# Shaping an antibody against a Bordetella DUF465 protein

The target is a DUF465 domain-containing protein from Bordetella. Its binding site is mostly helical, with charged side chains surrounding hydrophobic ones.

Target sequence: MFPEFRDRQSTLQNNDRHFDSMCRRHSDLDQRIQNIESGRATGSSLDIEKLKKQKLYLKDRIYAILKDGG

Starting antibody Fv: VH: QVQLQESGPGLVKPSETLSLTCTVSGGSVSSARYDWGWIRQPPGKGLEWIGSIFVRRRANYNPSLKSRVTISVDTSKNQFSLKMNSMTAADTAVYYCARIDLRVTDGSGYWLVAYGAYWGQGTLVTVSS VL: QSALTQPPSVSGAPGQRVAISCTGSSADVFSGKYIHWYQQLPRTAPKLLIYGSSNRPSGVPDRFSGSQSGTSASLVITGLQPEDEADYFCQSFDVNIGRSVFGTGTKVTVL

Predicted starting complex, target first:
Amino acid sequence: MFPEFRDRQSTLQNNDRHFDSMCRRHSDLDQRIQNIESGRATGSSLDIEKLKKQKLYLKDRIYAILKDGG
Amino acid sequence: QVQLQESGPGLVKPSETLSLTCTVSGGSVSSARYDWGWIRQPPGKGLEWIGSIFVRRRANYNPSLKSRVTISVDTSKNQFSLKMNSMTAADTAVYYCARIDLRVTDGSGYWLVAYGAYWGQGTLVTVSS
Amino acid sequence: QSALTQPPSVSGAPGQRVAISCTGSSADVFSGKYIHWYQQLPRTAPKLLIYGSSNRPSGVPDRFSGSQSGTSASLVITGLQPEDEADYFCQSFDVNIGRSVFGTGTKVTVL
């Protein structure tokens, strides 16, 4: 996700439930995309595009919190 | 506790541009955890969402208003603003600003909820010749 | 329509139970979305009453409750009190397009 913020992300996830839920949802979306792309789950290219947009939305907000100390 | 206060003109002439400002205290408009929204209510009628903004992204707007609305953020003054062009009598309303809180859910469908947690007192804007 | 429909008014005597429905015009409006509720006392700003269909913010009395099933959500007020006389609005949010929609509003009258 953001290797340069690894320690800060772990600390914040332990102390902030809302931030932790964002990170967990991001990981879930990433796994769902990988499962469809690898053929382990059923999904169209439109399904993947929707999931990637949702993942990007979370990534941008997570990054902003990590960079600015949110 | 966060507080929001609308400011701007109470009277606008037809075809002119409305400009409103929401001043945030007890919190930061630049926070990555919140969106900031504008909602209006014509006298005696219901609530209409105008739009909302996250400071690092473009605003989202009500499709019926999108062509004439701009929401912006001024982090140095801890404010966010609404501009609405081409005002008509139909735009007469109380205008509210709000902090939009977000929650990520465990649901498989629409996993993000967004709601107005704190509202300003509102300001009446009358459009009259 | 993609609006959220509420009854225009409901009424009850003090101590009674009233319920306010919030109904989507189609399954697409409601499907998988959470409903939030606001109370608007006369000449005041709306105040958050329920979020995420059933969660009550701190300071909201437990006589207010929310639920959701299918294309419909409900706000229930038990032990109705004179100060509950207000307008009530439901609201949804669609994360895929970043859009909020308010319900048509319900006036609660305490007899």

Numbering runs sequentially along each chain. Every structure and effect on binding here is computed, not measured. Each mutant is made from and compared with the reference, the best design so far.

## The heavy-chain loops

Heavy-chain Asp35 forms a salt bridge with target Arg61, and heavy-chain Arg103 hydrogen-bonds to target His18. Is the Asp35→Tyr/Arg103→Ser mutant expected to keep, gain or lose binding?

It is likely to lose a great deal. No reliable bound arrangement emerges. Removing the charge partner of target Arg61 is a plausible cause, though the pair cannot separate the swaps.

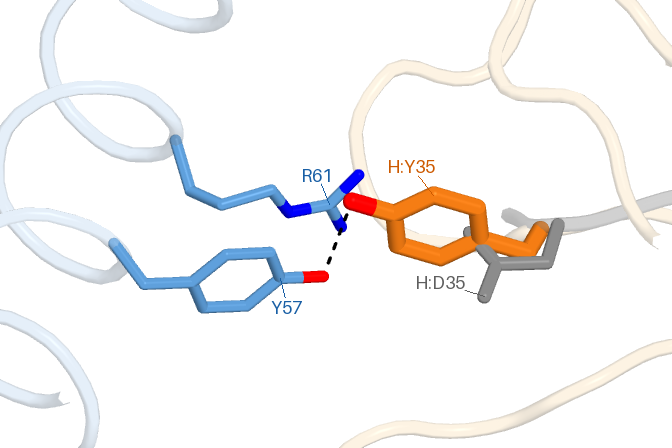
Heavy-chain Asp35→Tyr, with the old side chain gray, the new one orange, and target Tyr57 and Arg61 blue. These views use one predicted model apiece and draw its polar contacts as dashes; some don't hold up in repeat predictions, and the text doesn't count them.

Is the binder improved by heavy-chain Arg103→Leu/Leu112→Phe, where the old residues touch target His18 and Tyr57, respectively?

It appears not; predicted binding hardly changes. Heavy-chain Leu103 finds no lasting partner, while heavy-chain Phe112 spreads across target Gln54, Tyr57 and Leu58. The added packing may offset hydrogen bonds lost here and elsewhere.

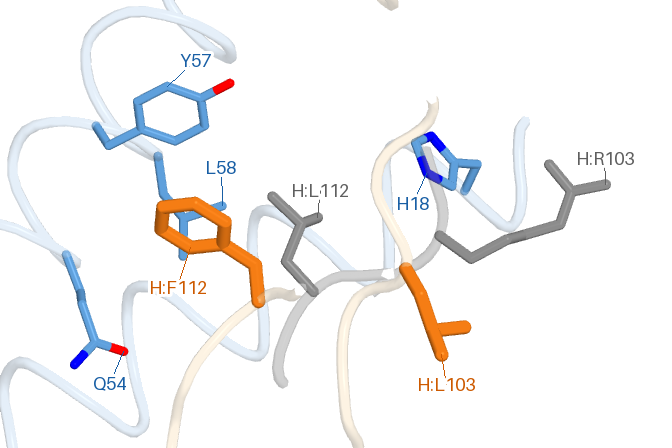
Heavy-chain Arg103→Leu/Leu112→Phe with target His18, Gln54, Tyr57 and Leu58.

Heavy-chain Ala32 nestles against target Ala64 and Ile65, its backbone hydrogen-bonded to target Arg61. Does heavy-chain Ala32→Leu/Arg103→Lys, which also replaces the partner of target His18, disrupt association?

Yes, severely, in the prediction. The antibody cannot be placed with any certainty. Leucine may be too bulky for alanine's niche, but the lysine could also contribute.

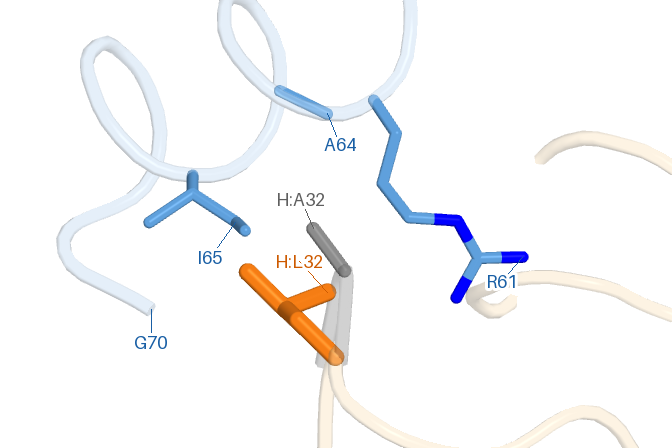
Heavy-chain Ala32→Leu with target Arg61, Ala64, Ile65 and Gly70.

## Around target Gln54, Tyr57 and Arg61

Light-chain Gly98, in CDR-L3, makes no persistent contact with the target. Is binding lost with Gly98→Ile?

No, a gain is predicted, and this mutant becomes the reference. The isoleucine rests against target Tyr57, probably covering aromatic surface that glycine, lacking a side chain, cannot reach.

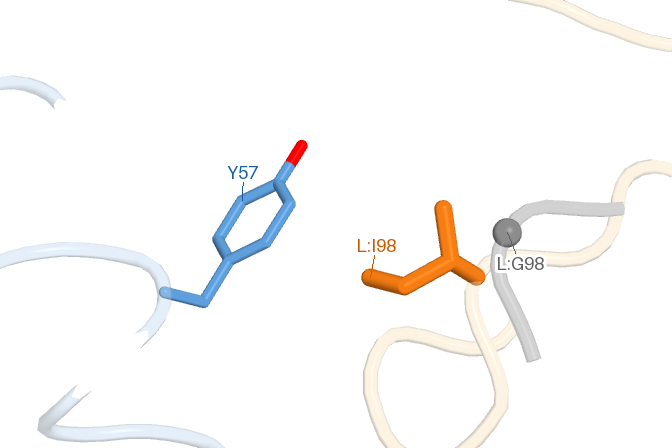
Light-chain Gly98→Ile with target Tyr57.

Heavy-chain Arg57 forms a salt bridge with target Asp60, and heavy-chain Leu102 lies against target Arg61. Should we expect Arg57→Gly/Leu102→Phe to keep, gain or lose binding?

A gain is likely, and both swaps enter the reference. The glycine only grazes target Asp60, but the phenylalanine reaches target His18 and Met22 as well as Arg61. The ring may fill the space better, and glycine may relax CDR-H2; this pair alone cannot divide the credit.

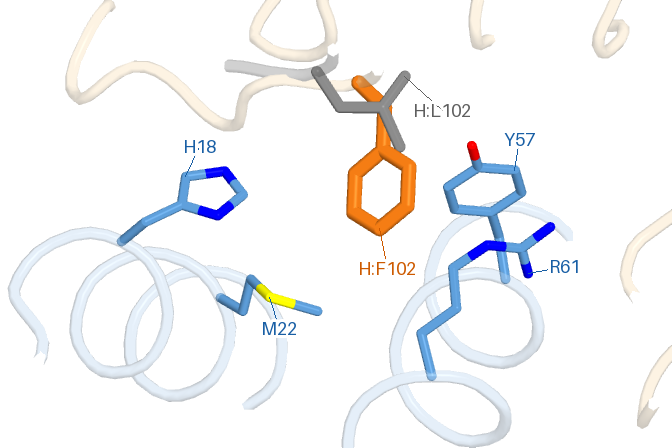
Heavy-chain Leu102→Phe with target His18, Met22, Tyr57 and Arg61.

Light-chain Val95 now touches target Gln54. Is the binder improved by Val95→Thr?

It appears not; computed binding stays about level, and valine remains. Threonine makes the same contact, suggesting that its similar branched shape matters more than its hydroxyl.

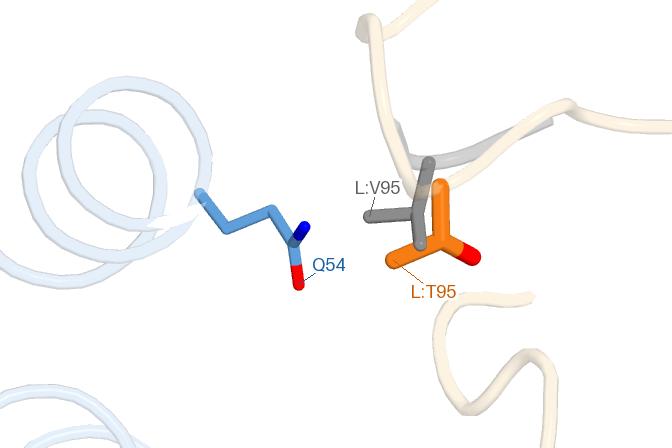
Light-chain Val95→Thr with target Gln54.

Heavy-chain Asp35 now hydrogen-bonds to target Tyr57 besides pairing with target Arg61. Does Asp35→Met disrupt association?

Yes, modelled association suffers greatly, and no dependable complex is found. Methionine cannot replace the carboxylate's charge or hydrogen bonding. Together with the earlier tyrosine mutant, this single swap points to aspartate as an anchor.

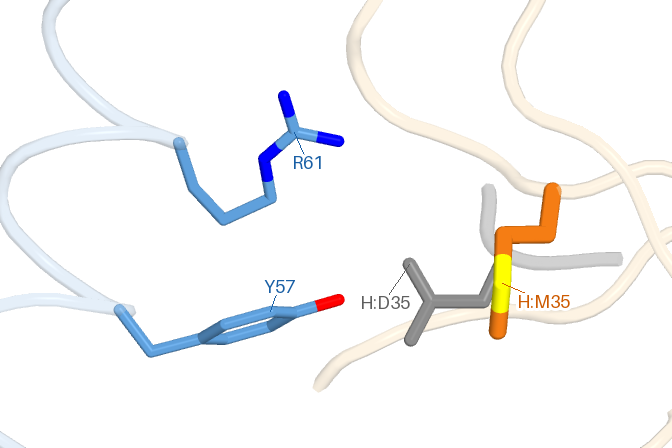
Heavy-chain Asp35→Met with target Tyr57 and Arg61.

The backbone of heavy-chain Thr105 hydrogen-bonds to target Arg25, while light-chain Val95 meets target Gln54. Is binding lost with heavy-chain Thr105→Tyr/light-chain Val95→Leu?

Yes, predicted binding declines. Both contacts survive, but heavy-chain Val104 parts from target Arg25, and heavy-chain Trp111 loses its hydrogen bond to target Gln54. One or both larger side chains may displace their neighbours.

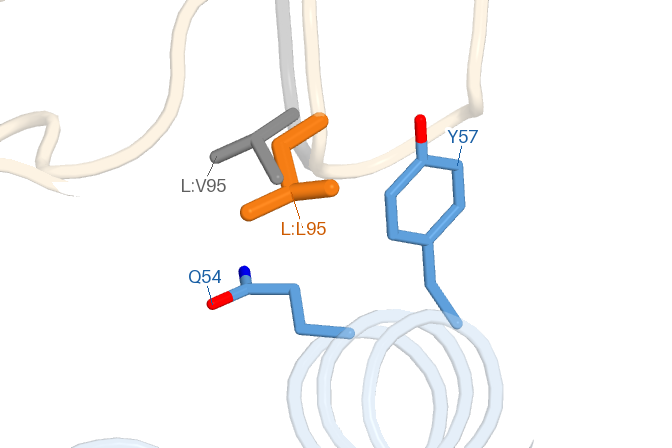
Light-chain Val95→Leu with target Gln54 and Tyr57.

## CDR-H2 and the flanks of CDR-H3

Heavy-chain Gly57 just brushes target Asp60. Is Gly57→Asn expected to keep, gain or lose binding?

It is likely to lose binding. Asparagine finds no stable partner, heavy-chain Arg56 leaves target Ala64, and heavy-chain Val104 loses a backbone hydrogen bond to target His18. Glycine may permit a loop shape that asparagine and the original arginine adopt less readily.

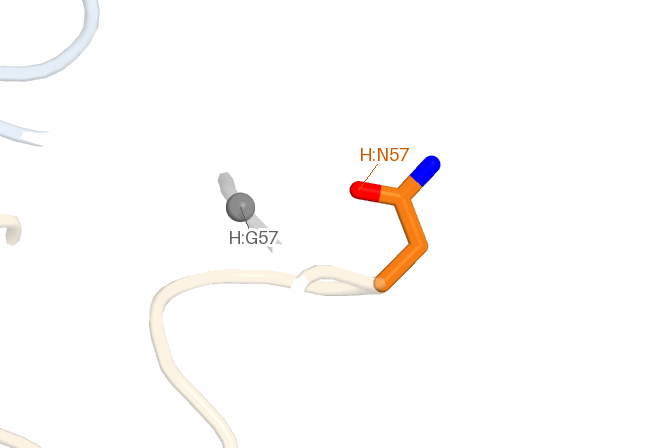
Heavy-chain Gly57→Asn, with the old binder overlaid on the new pose.

Heavy-chain Phe102 sits among target His18, Met22 and Arg61. Is the binder improved by Phe102→His?

It appears not; predicted binding worsens sharply. Histidine hydrogen-bonds to target Tyr57 but gives up the phenylalanine's packing. Since leucine also serves here, the position seems to need hydrophobic bulk, which a smaller polar ring supplies poorly.

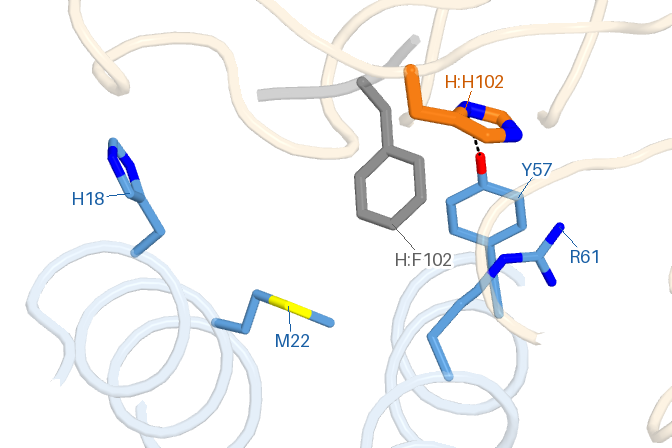
Heavy-chain Phe102→His with target His18, Met22, Tyr57 and Arg61.

Heavy-chain Leu112 leans on target Tyr57. Does Leu112→Phe, on its own, disrupt association?

Yes, computed association weakens. The ring again touches target Gln54, Tyr57 and Leu58, but heavy-chain Ala32 separates from target Ala64, and heavy-chain Arg33 from target Asp16 and Ile65. Extra bulk may tilt CDR-H1 away. The earlier neutral result involves another reference and a companion swap, so the cost may depend on context.

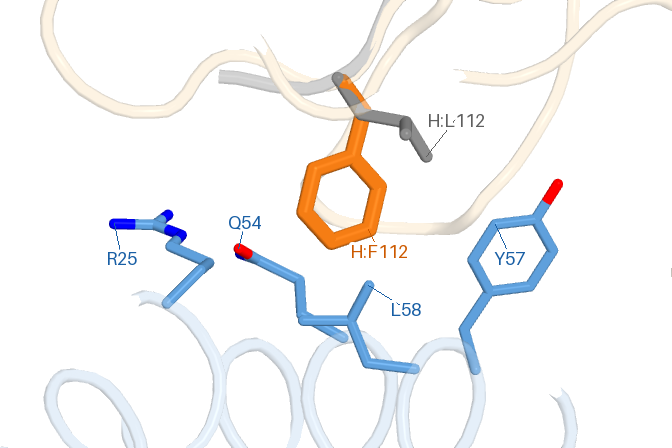
Heavy-chain Leu112→Phe with target Arg25, Gln54, Tyr57 and Leu58.

Heavy-chain Arg56 touches target Ala64 and forms a salt bridge with target Asp68, while heavy-chain Arg103 now only skims target His18. Is binding lost with Arg56→Thr/Arg103→Tyr?

No, it is predicted to rise, and this mutant becomes the reference. The threonine and tyrosine make only glancing contact with target Asp60 and His18, respectively. Heavy-chain Arg58 settles against target Asp60, yet heavy-chain Phe102 loses some packing. These contacts do not clearly explain the gain.

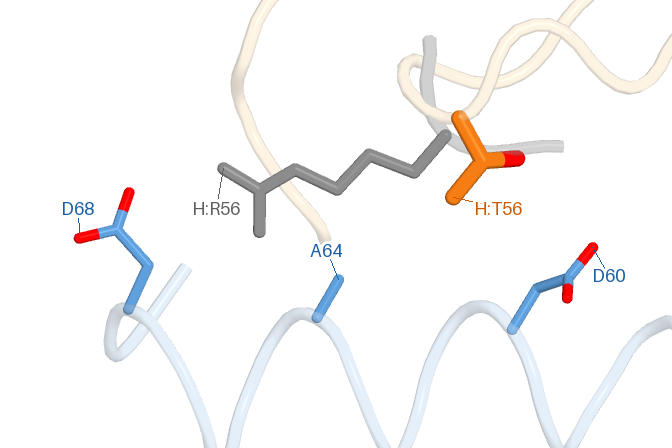
Heavy-chain Arg56→Thr with target Asp60, Ala64 and Asp68.

Heavy-chain Arg58 lies along target Leu56 and forms a salt bridge with target Asp60; light-chain Asn96 hydrogen-bonds to target Gln54. Would heavy-chain Arg58→His/light-chain Asn96→Thr keep, gain or lose binding?

It is expected to keep about the same binding, so the reference stands. Heavy-chain His58 and Thr56 both hydrogen-bond to target Asp60, perhaps compensating for the salt bridge. Light-chain Thr96 scarcely reaches target Lys50 and Gln54.

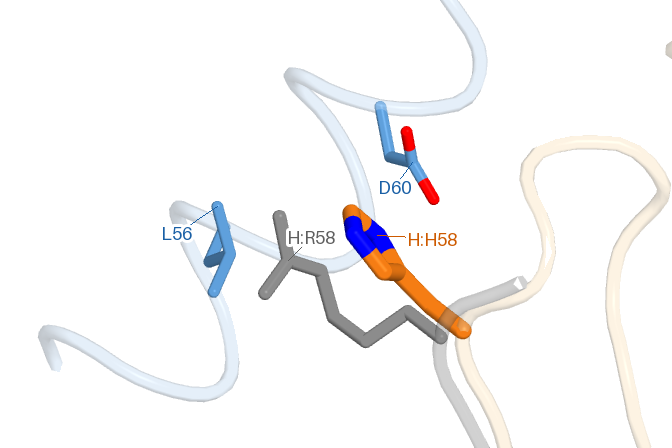
Heavy-chain Arg58→His with target Leu56 and Asp60.

## CDR-H3 beside target Arg25

Heavy-chain Trp111 contacts target Arg25, Leu29 and Leu58 and hydrogen-bonds to target Gln54. Is the binder improved by Trp111→Ile?

It appears so; predicted binding strengthens, and the swap joins the reference. Isoleucine itself holds no consistent contact. However, heavy-chain Asp35 closes against target Tyr57, heavy-chain Asn60 hydrogen-bonds to target Lys53, and heavy-chain Phe102 regains target Met22. Removing the large ring may let the antibody seat better, outweighing lost hydrogen bonds to target Arg25 and Gln54.

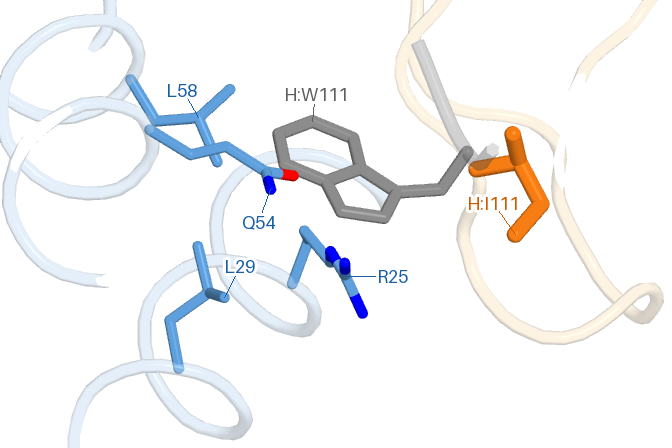
Heavy-chain Trp111→Ile with target Arg25, Leu29, Gln54 and Leu58.

Heavy-chain Gly109 lies just within reach of target Arg25. Does Gly109→Asn disrupt association?

No, modelled association is essentially unaffected, and glycine stays. Asparagine has no regular contact with the target and probably faces solvent.

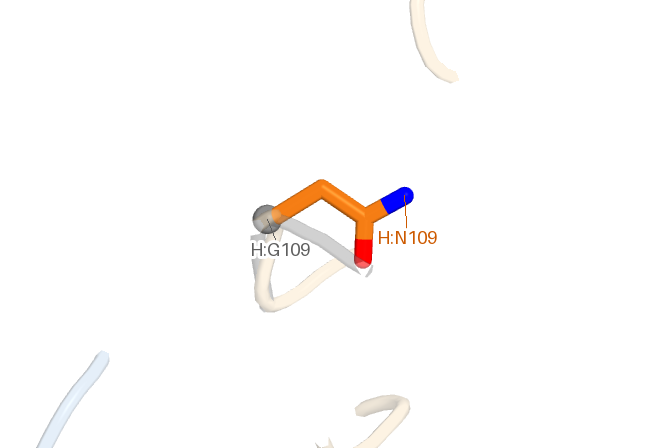
Heavy-chain Gly109→Asn in close-up.

## The whole interface

The best design carries heavy-chain Arg56→Thr/Arg57→Gly/Leu102→Phe/Arg103→Tyr/Trp111→Ile and light-chain Gly98→Ile. It is predicted to bind far better than the starting antibody, with a confidently modelled interface.

Its sequence: VH: QVQLQESGPGLVKPSETLSLTCTVSGGSVSSARYDWGWIRQPPGKGLEWIGSIFVTGRANYNPSLKSRVTISVDTSKNQFSLKMNSMTAADTAVYYCARIDFYVTDGSGYILVAYGAYWGQGTLVTVSS VL: QSALTQPPSVSGAPGQRVAISCTGSSADVFSGKYIHWYQQLPRTAPKLLIYGSSNRPSGVPDRFSGSQSGTSASLVITGLQPEDEADYFCQSFDVNIIRSVFGTGTKVTVL

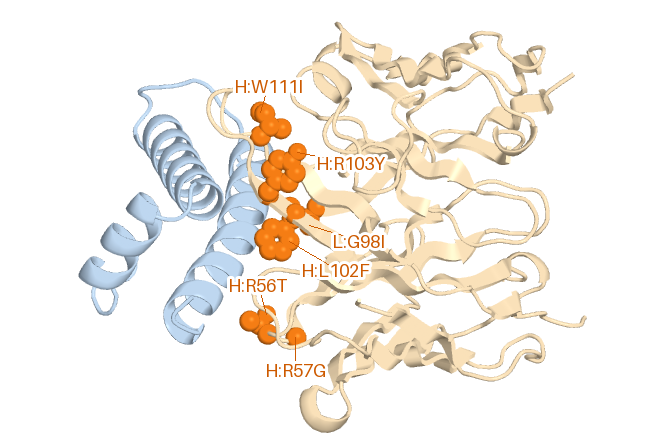
The final complex, with the target pale blue, the binder pale orange, and side chains that differ from the start as orange spheres.

The predictions favor a binder centred on target Tyr57 and Arg61. Heavy-chain Asp35 supplies a carboxylate to both, and heavy-chain Phe102 adds hydrophobic packing that extends to target Met22. Aliphatic side chains, light-chain Ile98 and heavy-chain Leu112, further cover target Tyr57. Around this core, heavy-chain Val104 and Tyr110 lie against target Ser21 and Arg25, while target Asp60 accepts either a salt bridge or hydrogen bonds from CDR-H2.

In the heavy chain, the predictions also favor glycine at 57 and isoleucine over tryptophan at 111. They argue against removing the acid at 35, placing a polar ring at 102, or enlarging 112 to phenylalanine. Extra bulk at heavy-chain 32 or 105, or light-chain 95, is also suspect, although that evidence comes only from paired swaps.